# A nanobody against an AP2 domain-containing protein

A glutamate sits on a helix of this target, its charged side chain close to a patch of methionine, isoleucine and aromatic residues. What should a binder offer such a mixed surface? Our target is an AP2 domain-containing protein from an unclassified Sarcina, and our binder is a nanobody.

Target sequence: MTAKELQKYFKDHLVPSRLYNMKGGHHKNRICLGWDKNRQEWEVYYSEGKAKIGLMQFDNESEACQRMKEEVSTVMELIYGLKIVS

Starting nanobody: QVQLAETGGGLVQPGGARTLSCAASESVSRFYRLGWYRQAPGKPRELVAEILFTGFIRYGDSLKGRFTISRDNAANTVNLQMNNLAPEDTALYYCNAARYTGGEWYDYWGQGTQVTVSS

This is the structural model for those sequences.
Amino acid sequence: MTAKELQKYFKDHLVPSRLYNMKGGHHKNRICLGWDKNRQEWEVYYSEGKAKIGLMQFDNESEACQRMKEEVSTVMELIYGLKIVS
Amino acid sequence: QVQLAETGGGLVQPGGARTLSCAASESVSRFYRLGWYRQAPGKPRELVAEILFTGFIRYGDSLKGRFTISRDNAANTVNLQMNNLAPEDTALYYCNAARYTGGEWYDYWGQGTQVTVSS
Repeated sequence: MTAKELQKYFKDHLVPSRLYNMKGGHHKNRICLGWDKNRQEWEVYYSEGKAKIGLMQFDNESEACQRMKEEVSTVMELIYGLKIVS
Repeated sequence: QVQLAETGGGLVQPGGARTLSCAASESVSRFYRLGWYRQAPGKPRELVAEILFTGFIRYGDSLKGRFTISRDNAANTVNLQMNNLAPEDTALYYCNAARYTGGEWYDYWGQGTQVTVSS
């Protein structure tokens, strides 16, 4: 699974865009998927302004995307009581 | 090696309150999950409260909204506020943290702090 495919998956399942970001960086309160050029690795984290909370690092895009999908799905369940298609 | 150190245990009267604190040797912002567990003699260890990296909180089923977990990134602690304590809350309370690094999941545990609610 690529980041482009995952973004389409989130849009198709009506995941609110405010819950996530697919381009890394710093955000007010979002689950983020990013690429670290210096370490040559994928990242999944929660962004609180400049802080990257719970940073997880992956050597490959598919593993990072799977983690990102699982974490966004958990948030959808906890906030809205909605399961995203498994 | 991540080290977790619990403080705030001790003897408390029924109906009393107590705050447990857990200090980590690394920034608490680096963890996927931080939590408190407890174990009374002869019972399995049970979840008291946990906070995920997203800020979402889960409490154990045996609790009646009397306990509150919080993460303090500035103080580098995870705290458990306990209110209206009863004898059944007597237990050894453990801090727990989880992290994903180097392709593996790691769980870290403190040594525990005893909370005793006297009659």

Every structure and outcome here is computed, and none has been measured. Numbering runs sequentially along each chain, without antibody conventions.

The glutamate is the target's Glu71, and the nanobody approaches the site with its three binding loops, CDR1 to CDR3. Each round makes substitutions in the reference, our best design so far.

## CDR2 and its neighbors

What happens to binding if we change the nanobody's phenylalanine 53 to leucine, threonine 54 to tyrosine and arginine 58 to valine? Decline is the prediction, and a steep one. No reliable pose emerges. In the reference, Phe53 nestles among the target's Tyr45, Tyr46, Ile53, Gly54, Met56 and Glu71, while the binder's Thr54 meets target Ile31, Tyr46 and Val75. Shrinking one and enlarging its neighbor may spoil the fit.

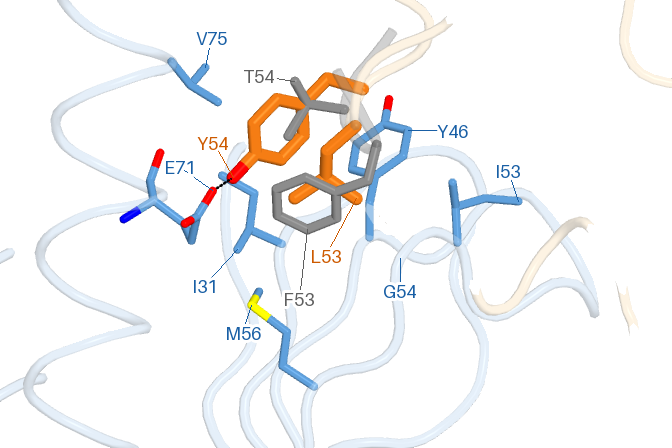
Phenylalanine 53 to leucine and threonine 54 to tyrosine near target Tyr46, Met56 and Val75, with old side chains gray, new ones orange and target residues blue. These views use one predicted model apiece and draw its polar contacts as dashes; some don't hold up in repeat predictions, and the text doesn't count them.

How do serine 29 to threonine, tyrosine 32 to histidine and phenylalanine 56 to tyrosine stack up against the reference? They come out ahead in predicted binding, and all carry forward. The binder's Thr29 keeps a backbone hydrogen bond to target Gly54 and adds contact with target Ile53, plausibly through its extra methyl. His32, like the tyrosine, touches target Met56 and hydrogen-bonds to Glu71. Tyr56 retains the target's Val75 and Ile79 but gives up Leu78.

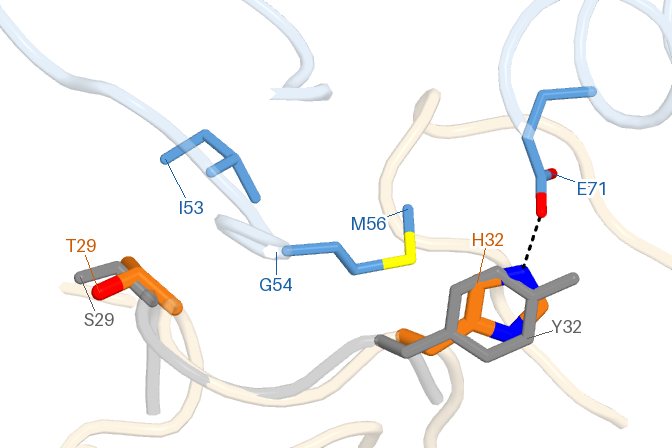
Tyrosine 32 to histidine and serine 29 to threonine, with target Ile53, Gly54, Met56 and Glu71.

Say we change phenylalanine 31 to tryptophan, phenylalanine 53 to tryptophan and tyrosine 56 to arginine: gain, loss or no real change? A large predicted loss, with no dependable pose. Extra bulk at binder position 53 could crowd the interface, and arginine seems a poor partner for the target's nonpolar Val75 and Ile79.

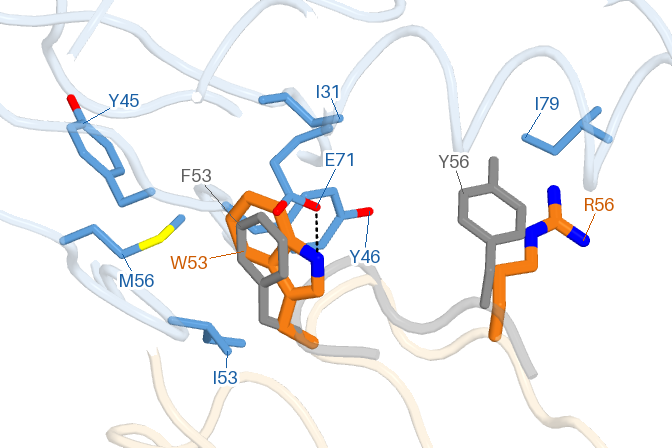
Phenylalanine 53 to tryptophan and tyrosine 56 to arginine, with target Tyr46, Met56 and Ile79.

## CDR3 and the central patch

Do threonine 54 to serine and tyrosine 100 to aspartate favor or disfavor binding? The prediction strongly disfavors them. The binder's Ser54, lacking a methyl, loses target Val75, and Asp100 loses target Phe58. Salt bridges form from the binder's Asp100 and Arg33 to the target's Arg67 and Glu71 respectively, but apparently do not compensate.

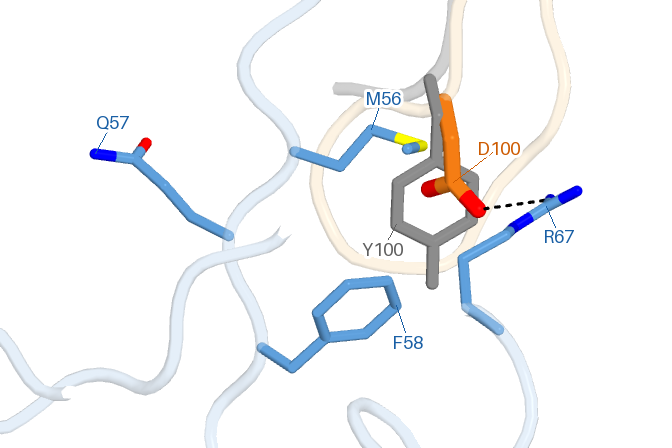
Tyrosine 100 to aspartate, with target Met56, Phe58 and Arg67.

Which way does affinity move with phenylalanine 53 to tryptophan and tyrosine 100 to phenylalanine? Sharply downward, in the model. Yet the binder's Trp53 adds target Val44 and a hydrogen bond to Glu71, while Phe100 adds target Arg67. The contacts do not explain the drop, so a longer list of neighbors need not mean a better fit.

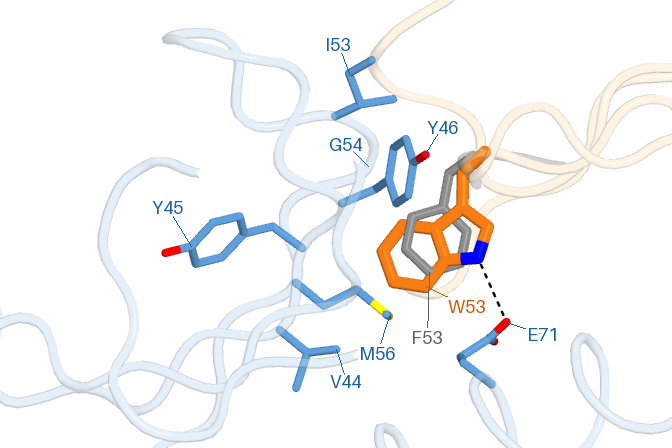
Phenylalanine 53 to tryptophan, with target Val44, Tyr45, Tyr46 and Glu71.

Are tyrosine 100 to tryptophan and tryptophan 105 to phenylalanine an improvement? Yes, a predicted improvement, and both join the reference. The binder's Trp100 still lies against target Met56 and Phe58, and now hydrogen-bonds to the backbone of Gln57. Phe105 keeps target Arg67 and also reaches Met56. Aromatic rings pack well against methionine, though we cannot divide the credit between them.

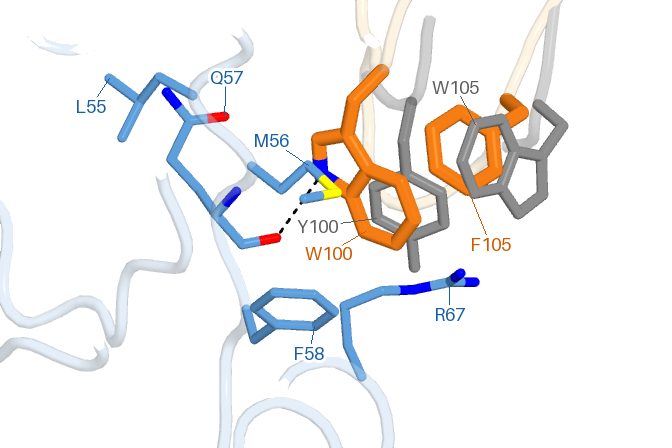
Tyrosine 100 to tryptophan and tryptophan 105 to phenylalanine, with target Met56, Gln57, Phe58 and Arg67.

## The rim and the flanking loops

What verdict describes the effect of arginine 30 to asparagine, arginine 58 to isoleucine, alanine 98 to arginine and glutamate 104 to arginine? Improvement, as predicted, so this becomes the reference. The binder's Arg58 only grazed target Thr74 and Leu78, whereas Ile58 rests on Leu78, a natural hydrophobic pairing. Asn30 still just brushes target Gly54, and neither new arginine makes lasting contact. The isoleucine offers the visible explanation, but the altered charges could also matter.

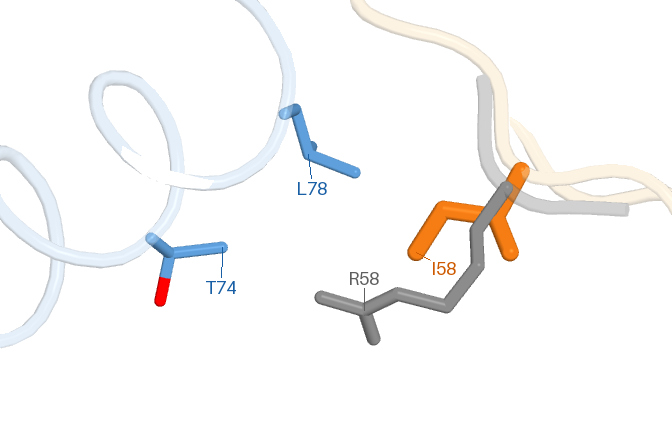
Arginine 58 to isoleucine, with target Thr74 and Leu78.

How do threonine 29 to serine, tyrosine 56 to phenylalanine, tryptophan 100 to tyrosine and phenylalanine 105 to tryptophan compare with the reference? They fall far behind in predicted binding. All restore starting residues. The binder's Tyr100 lacks the hydrogen bond to target Gln57, and Trp105 misses target Met56. Phe56 regains the target's Leu78 while the binder's Ile58 loses it, suggesting that they compete for that leucine.

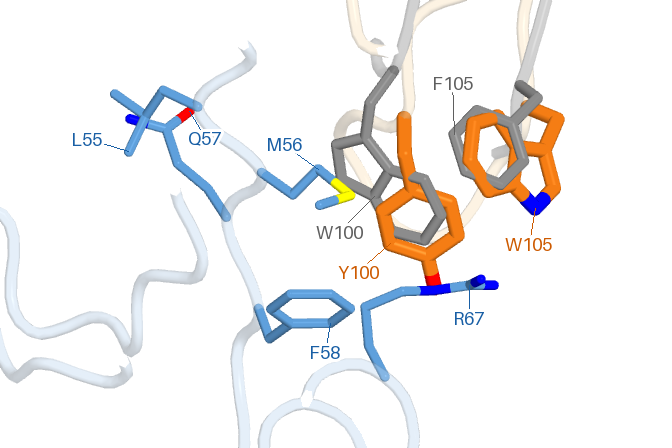
Tryptophan 100 to tyrosine and phenylalanine 105 to tryptophan, with target Met56, Gln57 and Arg67.

Suppose we try phenylalanine 31 to alanine, phenylalanine 53 to tryptophan, isoleucine 58 to valine and phenylalanine 105 to tyrosine: do we gain or lose? We lose heavily, by prediction. The binder's Val58 leaves target Leu78, and Tyr105 trades packing on target Met56 and Arg67 for a hydrogen bond to Glu71. The binder's Thr54 and Tyr56 both lose target Val75, perhaps because the bulkier Trp53 shifts their loop.

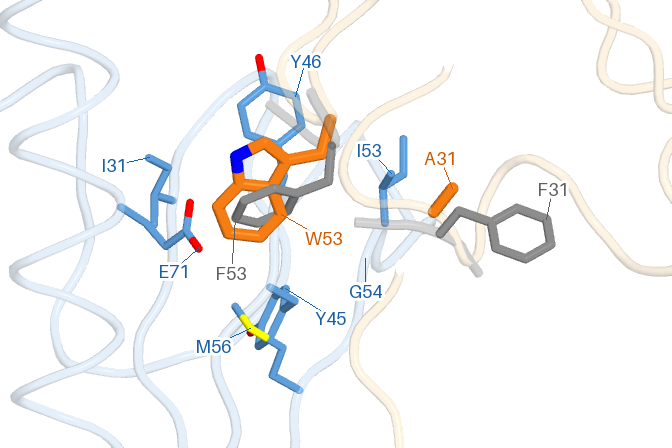
Phenylalanine 53 to tryptophan and phenylalanine 31 to alanine, with target Ile31, Tyr46 and Gly54.

Is binding favored by histidine 32 to tyrosine, tyrosine 56 to phenylalanine, tryptophan 100 to tyrosine and phenylalanine 105 to tryptophan? It is disfavored in the model. The binder's Tyr32 preserves the histidine's contacts. The other substitutions again cost the Trp100 bond to target Gln57, the Phe105 contact with target Met56 and the Ile58 contact with target Leu78. The penalty is milder than when they accompanied Ser29, for reasons the contacts leave open.

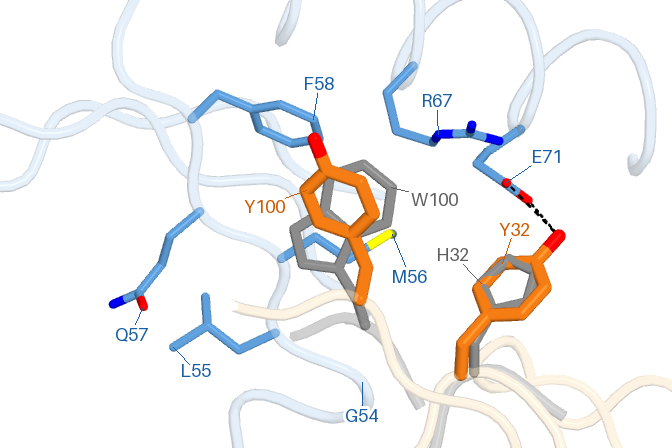
Tryptophan 100 to tyrosine and histidine 32 to tyrosine, with target Met56, Gln57 and Glu71.

## The helix face and the adjoining strands

Where do asparagine 30 to phenylalanine, threonine 54 to arginine, tyrosine 56 to histidine and phenylalanine 105 to tyrosine send affinity? Downward, we predict. The binder's Arg54 stretches to target Leu19, bringing charge into largely nonpolar surroundings, and His56 swaps target Val75 for Leu78. Tyr105 loses steady contact, and the binder's His32 and Trp100 lose their hydrogen bonds to the target's Glu71 and Gln57.

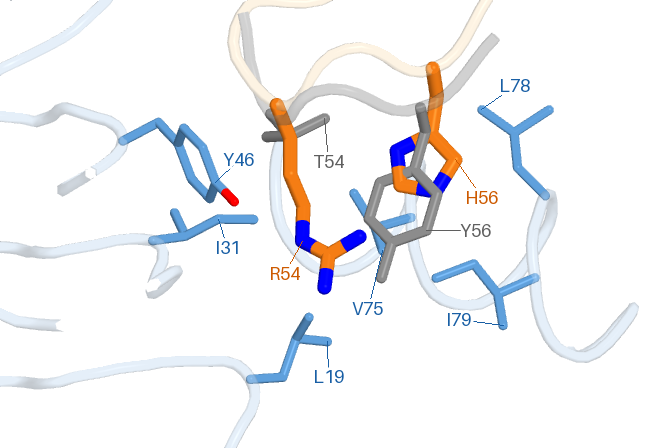
Threonine 54 to arginine and tyrosine 56 to histidine, with target Leu19, Val75, Leu78 and Ile79.

Do threonine 29 to leucine, asparagine 30 to serine, phenylalanine 53 to glutamine and tyrosine 56 to phenylalanine improve matters? No, the prediction is a severe regression, without a trustworthy pose. The binder's Phe56 has docked before, so suspicion falls more on Gln53, a polar amide replacing a well-surrounded ring, or on the larger Leu29.

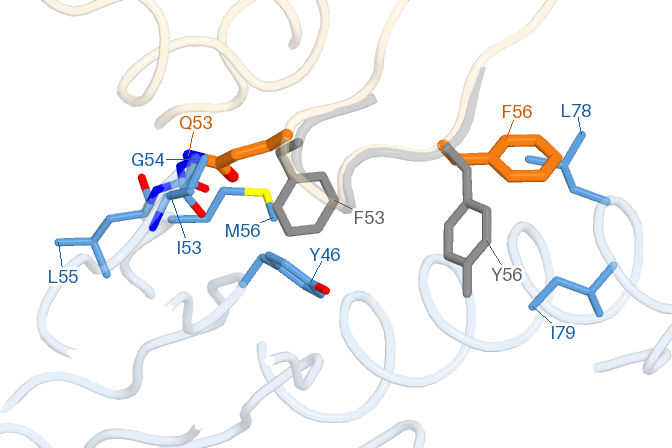
Phenylalanine 53 to glutamine and tyrosine 56 to phenylalanine, laid onto the earlier design's pose beside target Tyr46, Met56 and Leu78.

What is the word for binding after phenylalanine 53 to arginine and tyrosine 56 to leucine? Decline, predicted to be large. The model finds no convincing placement. The binder's Arg53 might seem a partner for target Glu71, but the phenylalanine's other neighbors are mostly hydrophobic, and burying a charge among them is probably costly.

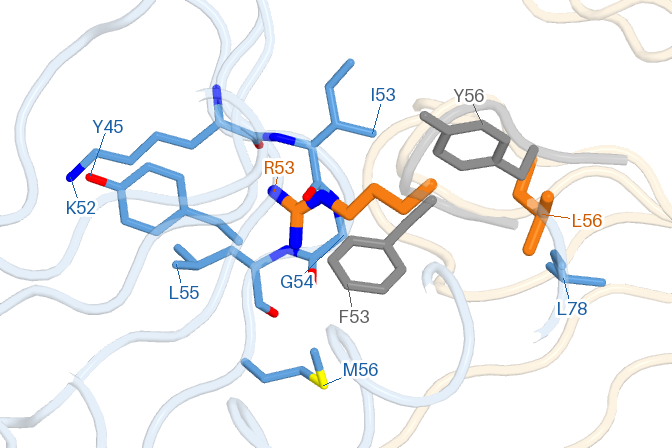
Phenylalanine 53 to arginine and tyrosine 56 to leucine, laid onto the earlier design's pose beside target Tyr45, Met56 and Leu78.

## Around the target's Met56 and Glu71

Where do phenylalanine 31 to tyrosine, tryptophan 100 to tyrosine and phenylalanine 105 to arginine stand against the reference? Behind it in predicted binding. The binder's Tyr100 hydrogen-bonds to target Gln57 and Arg67, but Arg105 abandons target Met56 and Arg67, possibly repelled by the latter's positive charge. The binder's His32 also loses target Glu71, and Thr54 loses target Val75.

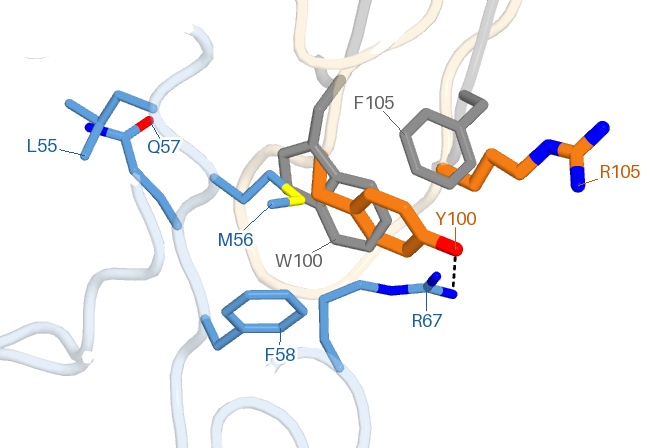
Tryptophan 100 to tyrosine and phenylalanine 105 to arginine, with target Met56, Gln57 and Arg67.

Say we introduce phenylalanine 31 to histidine, histidine 32 to alanine, phenylalanine 53 to methionine and phenylalanine 105 to tryptophan: gain or loss? A predicted loss. The binder's Met53 keeps the ring's neighbors, though a flexible chain may fill the space less well. Ala32 no longer reaches target Glu71. The binder's Arg33 pairs with that glutamate instead, but comes near the target's like-charged Arg67.

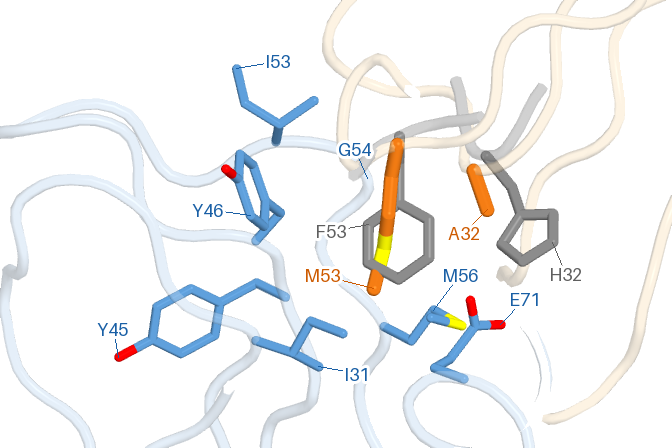
Phenylalanine 53 to methionine and histidine 32 to alanine, with target Tyr46, Met56 and Glu71.

Do threonine 29 to proline, leucine 52 to tryptophan and phenylalanine 53 to leucine help or hinder binding? They are expected to hinder it greatly, and no credible pose remains. Proline has no backbone NH and could disturb the pairing with target Gly54. The binder's Trp52 adds bulk where leucine only skimmed target Thr74 and Leu78, and Leu53 again removes the central ring.

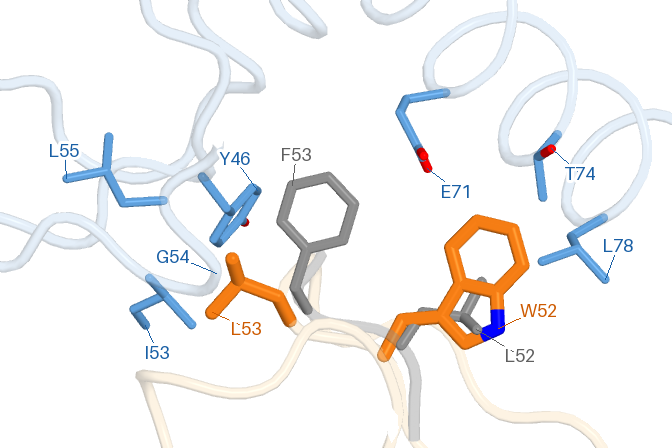
Phenylalanine 53 to leucine and leucine 52 to tryptophan, laid onto the earlier design's pose beside target Tyr46, Thr74 and Leu78.

In which direction do isoleucine 58 to valine and tryptophan 100 to threonine shift affinity? Neither: predicted affinity is about the same, and the reference stands. The binder's Val58 still touches target Leu78. Thr100 keeps target Met56 and Phe58 and bonds to Gln57 backbone to backbone, so a large ring appears dispensable here. The binder's His32 loses target Glu71 while Arg33 gains a salt bridge to it, perhaps an even exchange.

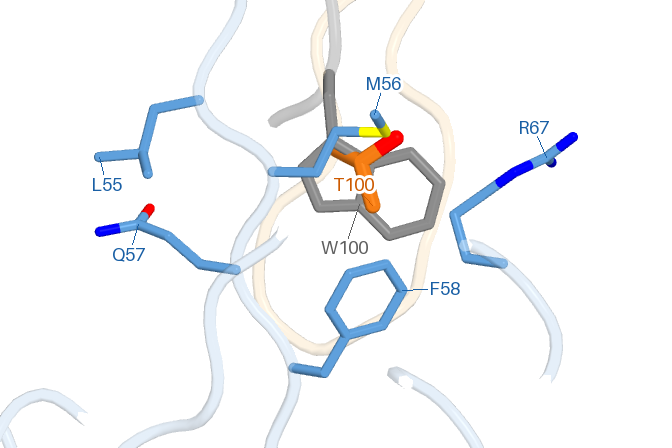
Tryptophan 100 to threonine, with target Met56, Gln57 and Phe58.

## What the target asks of a binder

The best design comes from round seven and keeps the substitutions of rounds two and six. It has a confidently modeled interface and is predicted to bind far better than the start.

Final nanobody: QVQLAETGGGLVQPGGARTLSCAASESVTNFHRLGWYRQAPGKPRELVAEILFTGYIIYGDSLKGRFTISRDNAANTVNLQMNNLAPEDTALYYCNARRWTGGRFYDYWGQGTQVTVSS

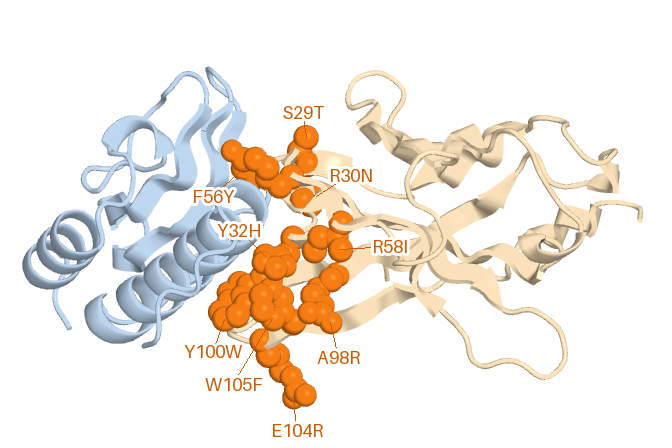
The final complex, with the target pale blue, the binder pale orange and side chains that differ from the start as orange spheres.

The predictions favor phenylalanine at binder position 53, among the target's Tyr45, Tyr46, Ile53 and Met56. Every variant replacing it fares worse, although each carries other substitutions too. Beside it they favor the compact Thr54 and aromatic Tyr56 against target Val75, with a branched hydrophobic residue at binder position 58 for target Leu78.

In CDR1, they favor Thr29, bonded through its backbone to target Gly54, and His32 as a partner for target Glu71. In CDR3, they favor Phe105 against target Met56 and Arg67. Binder position 100 does best covering target Met56 and Phe58 while bonding to the Gln57 backbone, as tryptophan or threonine can.

The modeled results argue against charged side chains at binder positions 53, 54, 56, 100 and 105, and against giving up close hydrophobic packing for an extra salt bridge or hydrogen bond.